# Mutating a minibinder against an Elstera antidote protein

The target is the addiction module antidote protein from Elstera.

Target sequence: MTAPYDPADYLTTPGRIQALLEVSFEEEDAETNGYLVVGALNAIVRKRGVAEVAAAAGLNPTGLYKMLSPGRQPSIATVLRVMRALGYRLAPIRLGEAEDGAEHSQSDNDG

Starting binder sequence: QTIEELREKAEEVAEKEDPEEILEEIEEILEELEDIVEKEVKKDKKNKKAKKKLAKVKALIELVKDYKEEKAGPEEMLSNAQFVLRLAMYILNN

In silico complex, binder last:
Amino acid sequence: MTAPYDPADYLTTPGRIQALLEVSFEEEDAETNGYLVVGALNAIVRKRGVAEVAAAAGLNPTGLYKMLSPGRQPSIATVLRVMRALGYRLAPIRLGEAEDGAEHSQSDNDG
Amino acid sequence: QTIEELREKAEEVAEKEDPEEILEEIEEILEELEDIVEKEVKKDKKNKKAKKKLAKVKALIELVKDYKEEKAGPEEMLSNAQFVLRLAMYILNN
């Protein structure tokens, strides 16, 4: 009776983090100056716990909190440390190709 | 209650300056969008794009609720509201 697909599969902490990062990176462009990615990192780090993420990133908690404040542009080194602490490695995607490289099918078309 | 109607509502919200009003209205928009996308997922369980969109919408709804409960000062609250609104508009357009 119950379909195998369940919306709750997208409510896990890793799935929520993934979704927020995806939408923020996708919308980020030259006019947003990194503010969307920083906004996403700020929200995620505050939810996970600033102390926990700071320890994993090799940063002190006060410094991490300030670096991710609205309007700030943290260094690329800070972004990489925080992304690694969250379990992510950044990689380039060539513009005009499939997102994430997973699906080139008819449903992953972007303009 | 179509995607286009939600887009128009979001554009109207973008002109507001009261962060509490922005958060309330964008939450309503996201909840309606969530319902639309949930139906799309149920109709085609192999639609990975709809599944990803649903996850994004759910993440933003949770974020809006967190922002509404924060005791941020008015400037930070407005920044948070505008951040989530910008992402919601992206989802509505894609």
């Amino acid at each position: 009776m119950t379909a195998p697909y369940d919306p709750a599969d997208y409510l896990t902490t890793p799935g929520r983090i993934q979704a927020l990062l995806e939408v923020s990176f996708e919308e980020e462009d030259a006019e947003t100056n990194g503010y969307l990615v920083v906004g996403a990192l700020n929200a995620i780090v505050r939810k996970r716990g600033v102390a926990e993420v700071a320890a994993a990133a090799g940063l002190n908690p006060t410094g991490l909190y300030k670096m991710l404040s609205p309007g700030r542009q943290p260094s690329i080194a800070t972004v990489l440390r925080v992304m690694r602490a969250l379990g992510y490695r950044l990689a380039p995607i060539r513009l005009g190709e499939a997102e994430d490289g997973a699906e080139h099918s008819q449903s992953d078309n972007d303009g | 209650q179509t995607i286009e109607e939600l887009r128009e509502k979001a554009e109207e919200v973008a002109e507001k300056e009261d962060p509490e009003e922005i958060l309330e209205e964008i939450e309503e928009i996201l909840e309606e969008l969530e319902d639309i996308v949930e139906k799309e997922v149920k109709k085609d369980k192999k639609n990975k794009k709809a599944k990803k969109k649903l996850a994004k919408v759910k993440a933003l709804i949770e974020l809006v609720k967190d922002y509404k409960e924060e005791k941020a000062g008015p400037e930070e609250m407005l920044s948070n509201a505008q951040f989530v609104l910008r992402l919601a508009m992206y989802i509505l357009n894609n």

All structures and outcomes described here are computed predictions, and none has been measured in an experiment.

## Helix 3 and the helices behind it

The first design puts leucine in place of Val41, in the binder's helix 2, and performs about the same in silico as the starting sequence. Neither side chain makes steady contact with the target. Elsewhere, a salt bridge between binder Glu70 and target Arg46 disappears at no apparent cost. The starting sequence remains the running best.

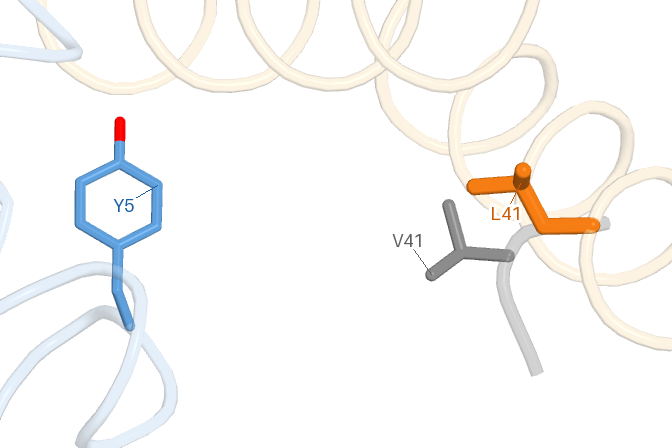
Leucine (orange) in place of binder Val41 (gray), with the target's Tyr5 in blue. Throughout, dashed lines are the polar contacts of just the one model drawn; a bond that most other predictions lack is treated as absent in the text.

With phenylalanine in place of Asp66, in helix 3, the binder outperforms the running best in silico. The aspartate forms a salt bridge with target Lys47, whereas the ring rests against target Tyr10, Ala43 and Lys47. Lysine has a long hydrocarbon stem beneath its charge, so this patch may reward nonpolar cover more than an exposed ion pair.

The pose also shifts. Binder Lys58 settles against target Arg16, and binder Ala59 against target Ala19 and Leu20, while binder Lys56 leaves Ala19 and binder Glu62 loses its own bridge to Lys47. Phe66 is carried forward.

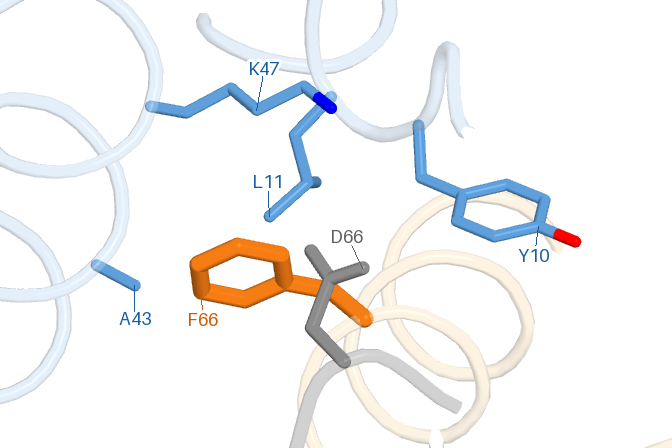
Phenylalanine in place of binder Asp66, with target Tyr10, Leu11, Ala43 and Lys47.

Alanine in place of Val13, in the binder's helix 1, is predicted to be tolerated, with no real gain. The position lies away from the target before and after the mutation, and the running best keeps its valine.

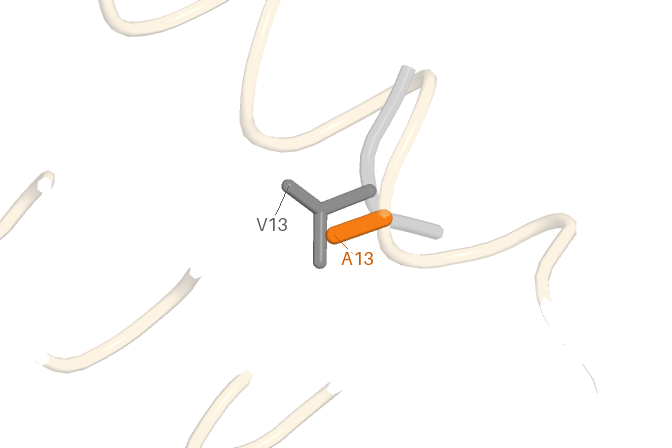
Alanine in place of binder Val13, with no target residue near enough to draw.

The next design combines proline in place of Lys48 with phenylalanine in place of Ala59, both in binder helix 3. It underperforms the running best in silico by a wide margin. Ala59 fits against target Arg16, Ala19 and Leu20, but the phenylalanine meets Leu20, Val23, Ser24, Leu36 and Ala40, with the binder in a different pose. The ring may be too large for the original fit. Position 48 has no steady target contact either way, although proline can disrupt a helix, so either mutation could be responsible. Both are dropped.

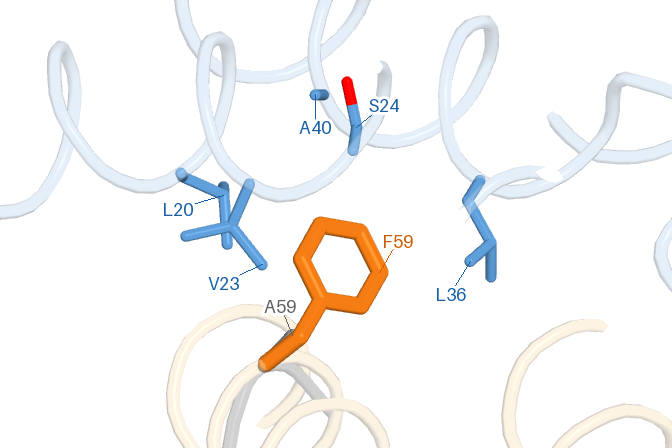
Phenylalanine in place of binder Ala59, with the old binder overlaid on the new pose beside target Leu20, Val23, Ser24, Leu36 and Ala40.

## Around target Val23 and Arg16

Tryptophan in place of Leu87, in binder helix 4, is predicted to be severely damaging. Leucine lies against target Val23 and Glu27. With tryptophan, the binder cannot be placed reliably on the target, so there are no new contacts to interpret. A plausible reading is that the rigid double ring does not fit the space, and Leu87 stays.

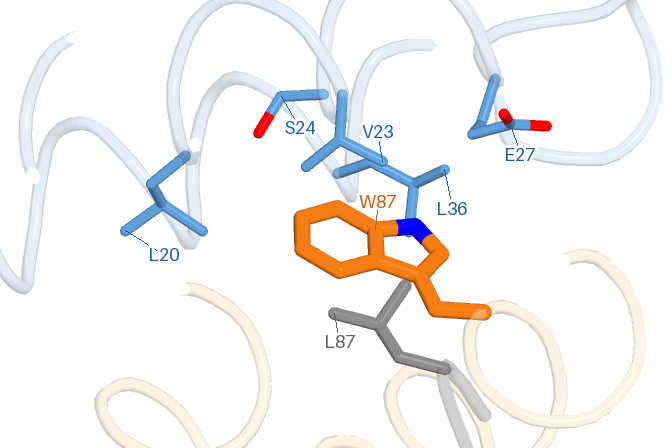
Tryptophan in place of binder Leu87, with target Leu20, Val23, Ser24, Glu27 and Leu36.

In binder helix 3, aspartate in place of Glu62 is predicted to be advantageous. Both acids touch target Tyr10 and Leu11, hydrogen-bond to the Leu11 backbone and form a salt bridge with target Arg16. The aspartate gives up close packing against Arg16, and binder Leu63 loses touch with Leu11, so the contacts alone do not explain the gain. Perhaps a shorter, less flexible side chain holds the same polar partners at a lower entropic cost. Asp62 joins the running best.

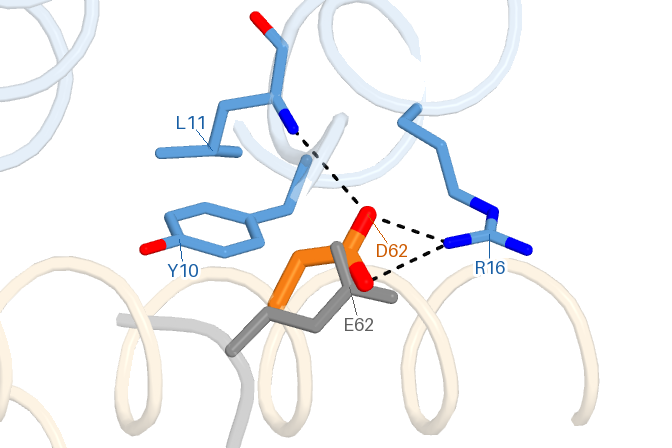
Aspartate in place of binder Glu62, with target Tyr10, Leu11 and Arg16.

A design with glycine in place of Asp62 and histidine in place of Glu76, in helix 4, underperforms in silico. Glycine only grazes target Tyr10, and the links to Leu11 and Arg16 are gone. Histidine sits against target Pro70 without the glutamate's salt bridge to Arg46, and binder Glu69 loses a hydrogen bond to Tyr10. These polar losses probably matter, as may glycine's tendency to loosen a helix, but the two mutations cannot be judged separately. Neither is kept.

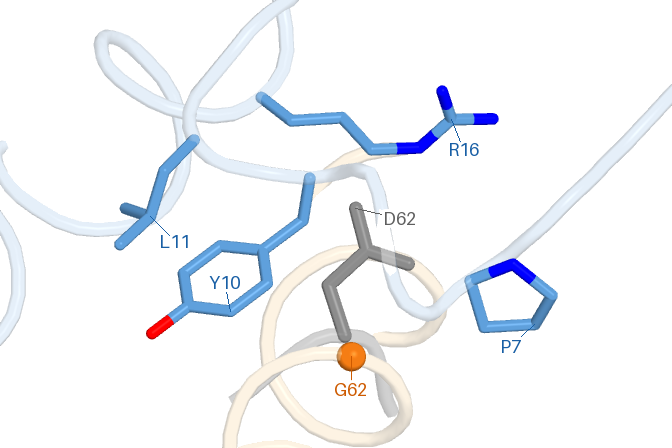
Glycine in place of binder Asp62, with target Pro7, Tyr10, Leu11 and Arg16.

Arginine in place of Lys52, in binder helix 3, comes out level with the running best in silico. The positive charge is preserved and neither residue has a steady partner on the target here. The lysine remains.

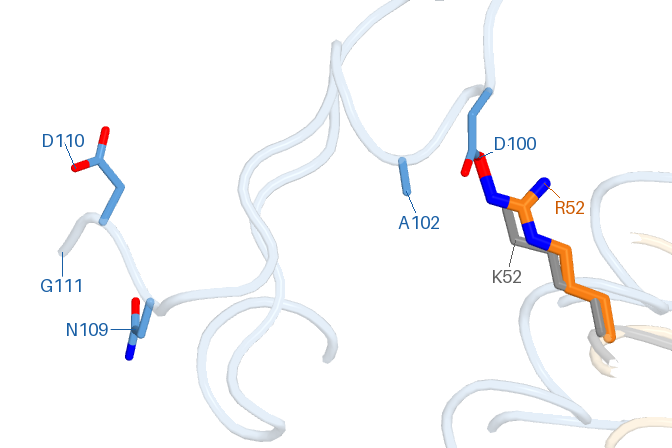
Arginine in place of binder Lys52, with target Asp100, Ala102, Asn109, Asp110 and Gly111.

## Helix 4 and the surface around target Leu36

Leucine in place of Lys49, in binder helix 3, together with methionine in place of Leu87 is predicted to be damaging. Position 49 has no lasting contact with the target in either form. Methionine keeps the contact with target Val23 and reaches Ser24, but binder Ile91 comes away from Val23. The longer chain may unsettle this small hydrophobic cluster, though an effect from position 49 cannot be excluded. The pair is discarded.

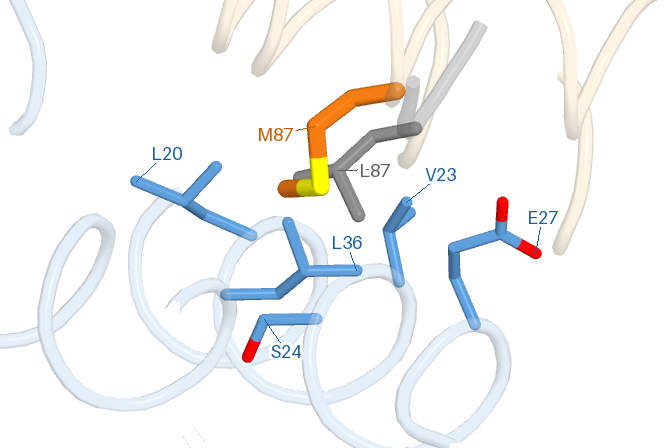
Methionine in place of binder Leu87, with target Leu20, Val23, Ser24, Glu27 and Leu36.

With phenylalanine in place of Leu87 as its only mutation, the next design underperforms heavily in silico. The ring leaves target Val23 for Ser24 and Leu36, and the disturbance spreads: binder Ala59 parts from target Arg16, binder Asp62 loses its hydrogen bond to the target's Leu11 backbone, and binder Phe83 parts from target Ala40. Taken with the tryptophan and methionine designs, this suggests a site shaped for compact, branched leucine, which is retained.

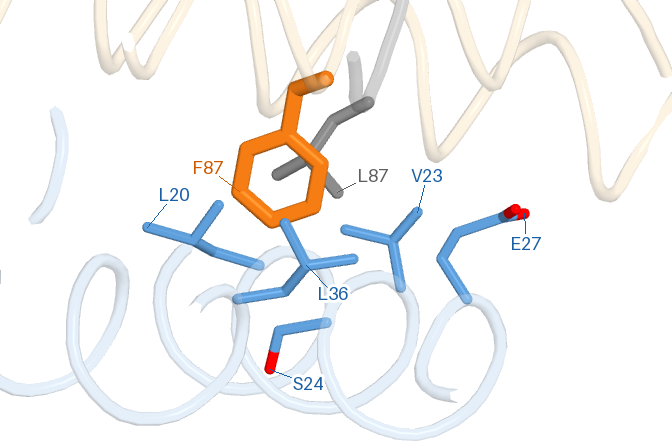
Phenylalanine in place of binder Leu87, with target Leu20, Val23, Ser24, Glu27 and Leu36.

Pairing threonine in place of Phe66 with tyrosine in place of Arg86, in helix 4, gives a binder that underperforms in silico. Threonine merely brushes target Tyr10 and Leu11, giving up the ring's packing on Tyr10, Ala43 and Lys47. Tyrosine still leans on target Leu36 but cannot replace the arginine's salt bridge to Glu27. Hydrogen bonds from binder Glu69 to target Tyr10 and from binder Tyr90 to target Glu26 also vanish. Lost packing and lost polar pairing could both contribute, and the running best is unchanged.

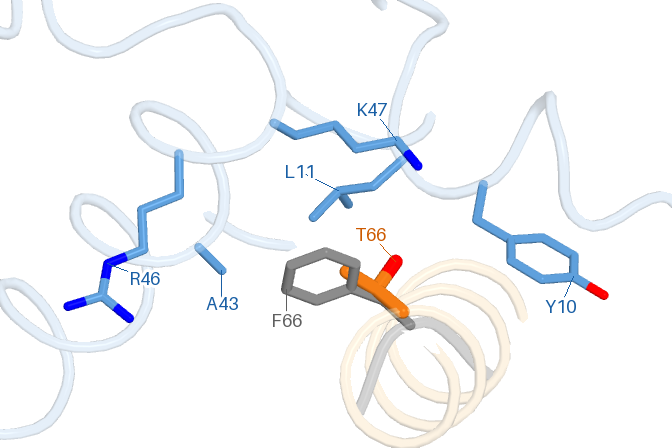
Threonine in place of binder Phe66, with target Tyr10, Leu11, Ala43, Arg46 and Lys47.

Valine in place of Glu76 and aspartate in place of Phe83, both in binder helix 4, are predicted to be tolerated as a pair. Valine trades the salt bridge with target Arg46 for contact with Pro70. Phe83 covers target Leu36, Gly39 and Ala40, while aspartate reaches only Leu36, and binder Arg86 gains contact with target Thr32. Putting a charge on a nonpolar patch is usually costly, and the contacts do not explain why this design holds level. Neither mutation is carried forward.

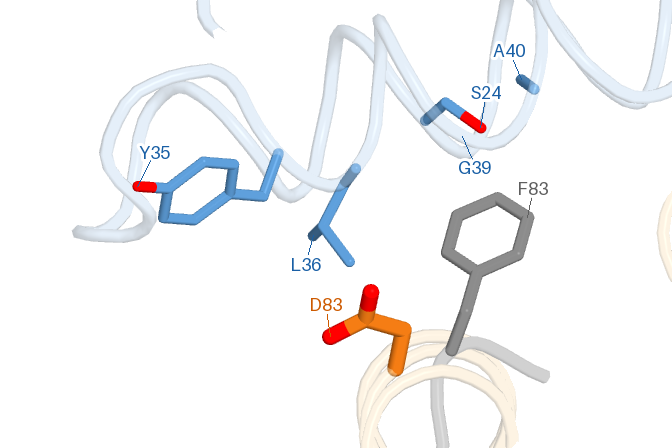
Aspartate in place of binder Phe83, with target Ser24, Tyr35, Leu36, Gly39 and Ala40.

## Along the target helix from Arg16 to Glu26

Serine in place of Ala55 and tyrosine in place of Lys56, neighbours in binder helix 3, together outperform the running best in silico. Position 55 only skims target Ala19 in both designs. Lys56 touches target Val23 and forms a salt bridge with Glu26, whereas tyrosine lies across Ala19, Glu22, Val23 and Glu26 and hydrogen-bonds to Glu26. A broad ring with a polar tip seems well suited to this partly nonpolar, partly acidic surface, although the serine's share is not separated out. Both mutations enter the running best.

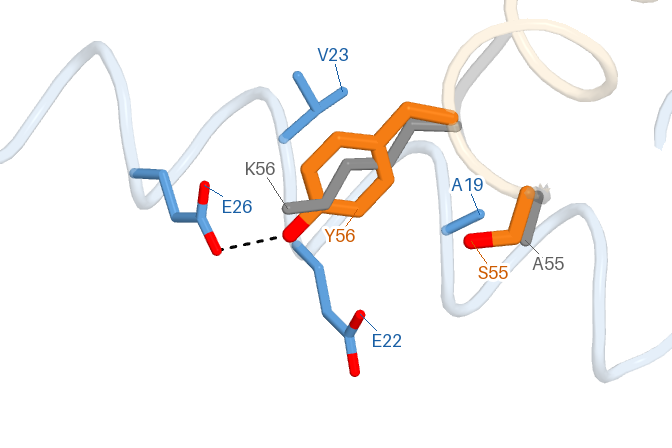
Tyrosine in place of binder Lys56 and serine in place of Ala55, with target Ala19, Glu22, Val23 and Glu26.

On this new background, arginine in place of Lys52 makes no appreciable difference in silico. The binder's lysine now forms a salt bridge with target Glu26, which arginine keeps while adding one to target Glu99. Exposed ion pairs compete with water, which may be why the addition brings no benefit. Lys52 stays.

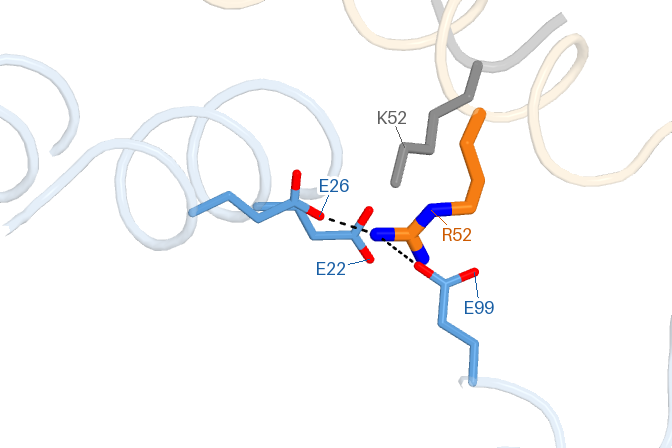
Arginine in place of binder Lys52, with target Glu22, Glu26 and Glu99.

Arginine in place of the binder's Tyr56 is predicted to be damaging. It still touches target Ala19 and Val23 and forms salt bridges with Glu22 and Glu26, but the ring's packing against those glutamates is lost, as is binder Ala59's contact with Ala19. Since Ser55 is present in both designs, this comparison isolates position 56. It suggests that aromatic cover serves this surface better than a complementary charge, and the tyrosine is kept.

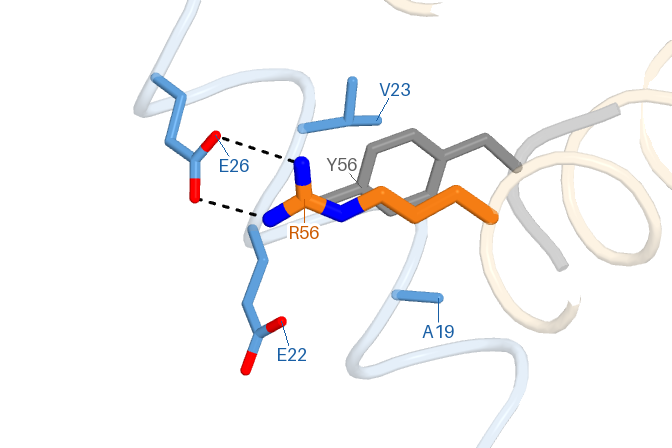
Arginine in place of binder Tyr56, with target Ala19, Glu22, Val23 and Glu26.

Glutamate in place of Lys58, in binder helix 3, is predicted to be tolerated, performing much like the running best. The lysine lies against target Arg16, bringing like charges close, and glutamate keeps that contact while forming a salt bridge. The better charge match gives no clear gain, which the contacts leave unexplained. The mutation is not adopted.

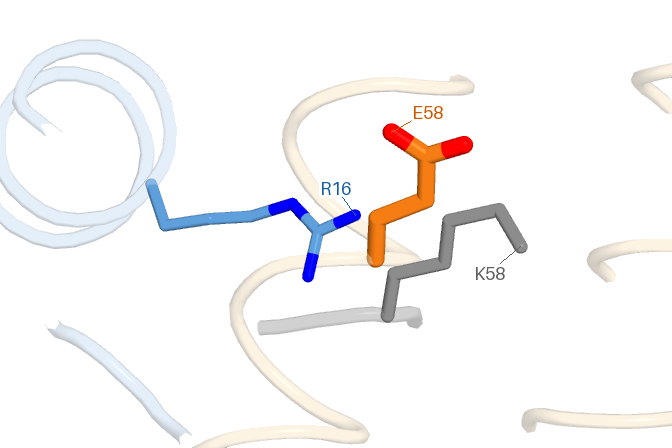
Glutamate in place of binder Lys58, with target Arg16.

## The whole interface

The best design overall carries serine in place of Ala55, tyrosine in place of Lys56, aspartate in place of Glu62 and phenylalanine in place of Asp66. It far outperforms the starting binder in silico, and its interface is predicted with confidence.

Final binder sequence: QTIEELREKAEEVAEKEDPEEILEEIEEILEELEDIVEKEVKKDKKNKKAKKKLSYVKALIDLVKFYKEEKAGPEEMLSNAQFVLRLAMYILNN

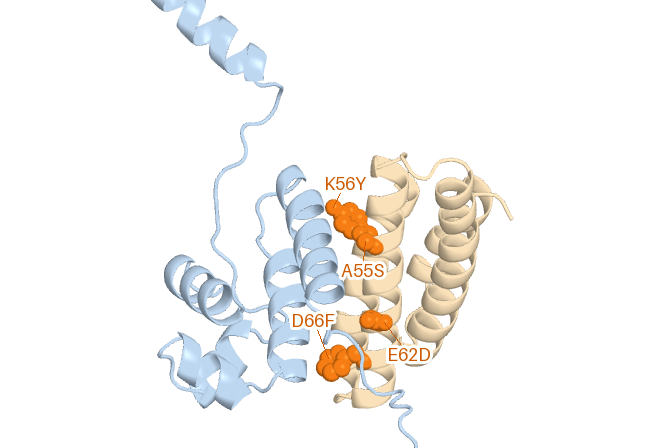
The final complex, with the target in pale blue, the binder in pale orange and the side chains that differ from the start as orange spheres.

The predictions favor a binder that meets this target with helices 3 and 4. On helix 3, they favor tyrosine at 56, spread over the target helix from Ala19 to Glu26, and phenylalanine at 66, against target Ala43, Arg46 and Lys47. At both positions a ring fares better than the charged residues tried. Position 62 does best with a short acid that engages target Arg16 and the Leu11 backbone, and position 59 probably needs to stay small.

On helix 4, the clearest preference is for leucine at 87, which gathers around target Val23 with binder Tyr90 and Ile91. Binder Arg86, paired with target Glu27, may be worth keeping, although it is never changed alone. Binder Glu76 and Phe83 sit in the interface but tolerate replacement together.

The predictions argue most strongly against aromatic bulk at binder position 87. They also disfavor arginine at 56 and, less certainly because the evidence comes from paired mutations, methionine at 87, a large ring at 59, proline at 48, glycine at 62 and threonine at 66. Extra salt bridges from positions 52 and 58 bring no predicted benefit, so on this surface a side chain's shape and fit appear to count for more than added charge pairing.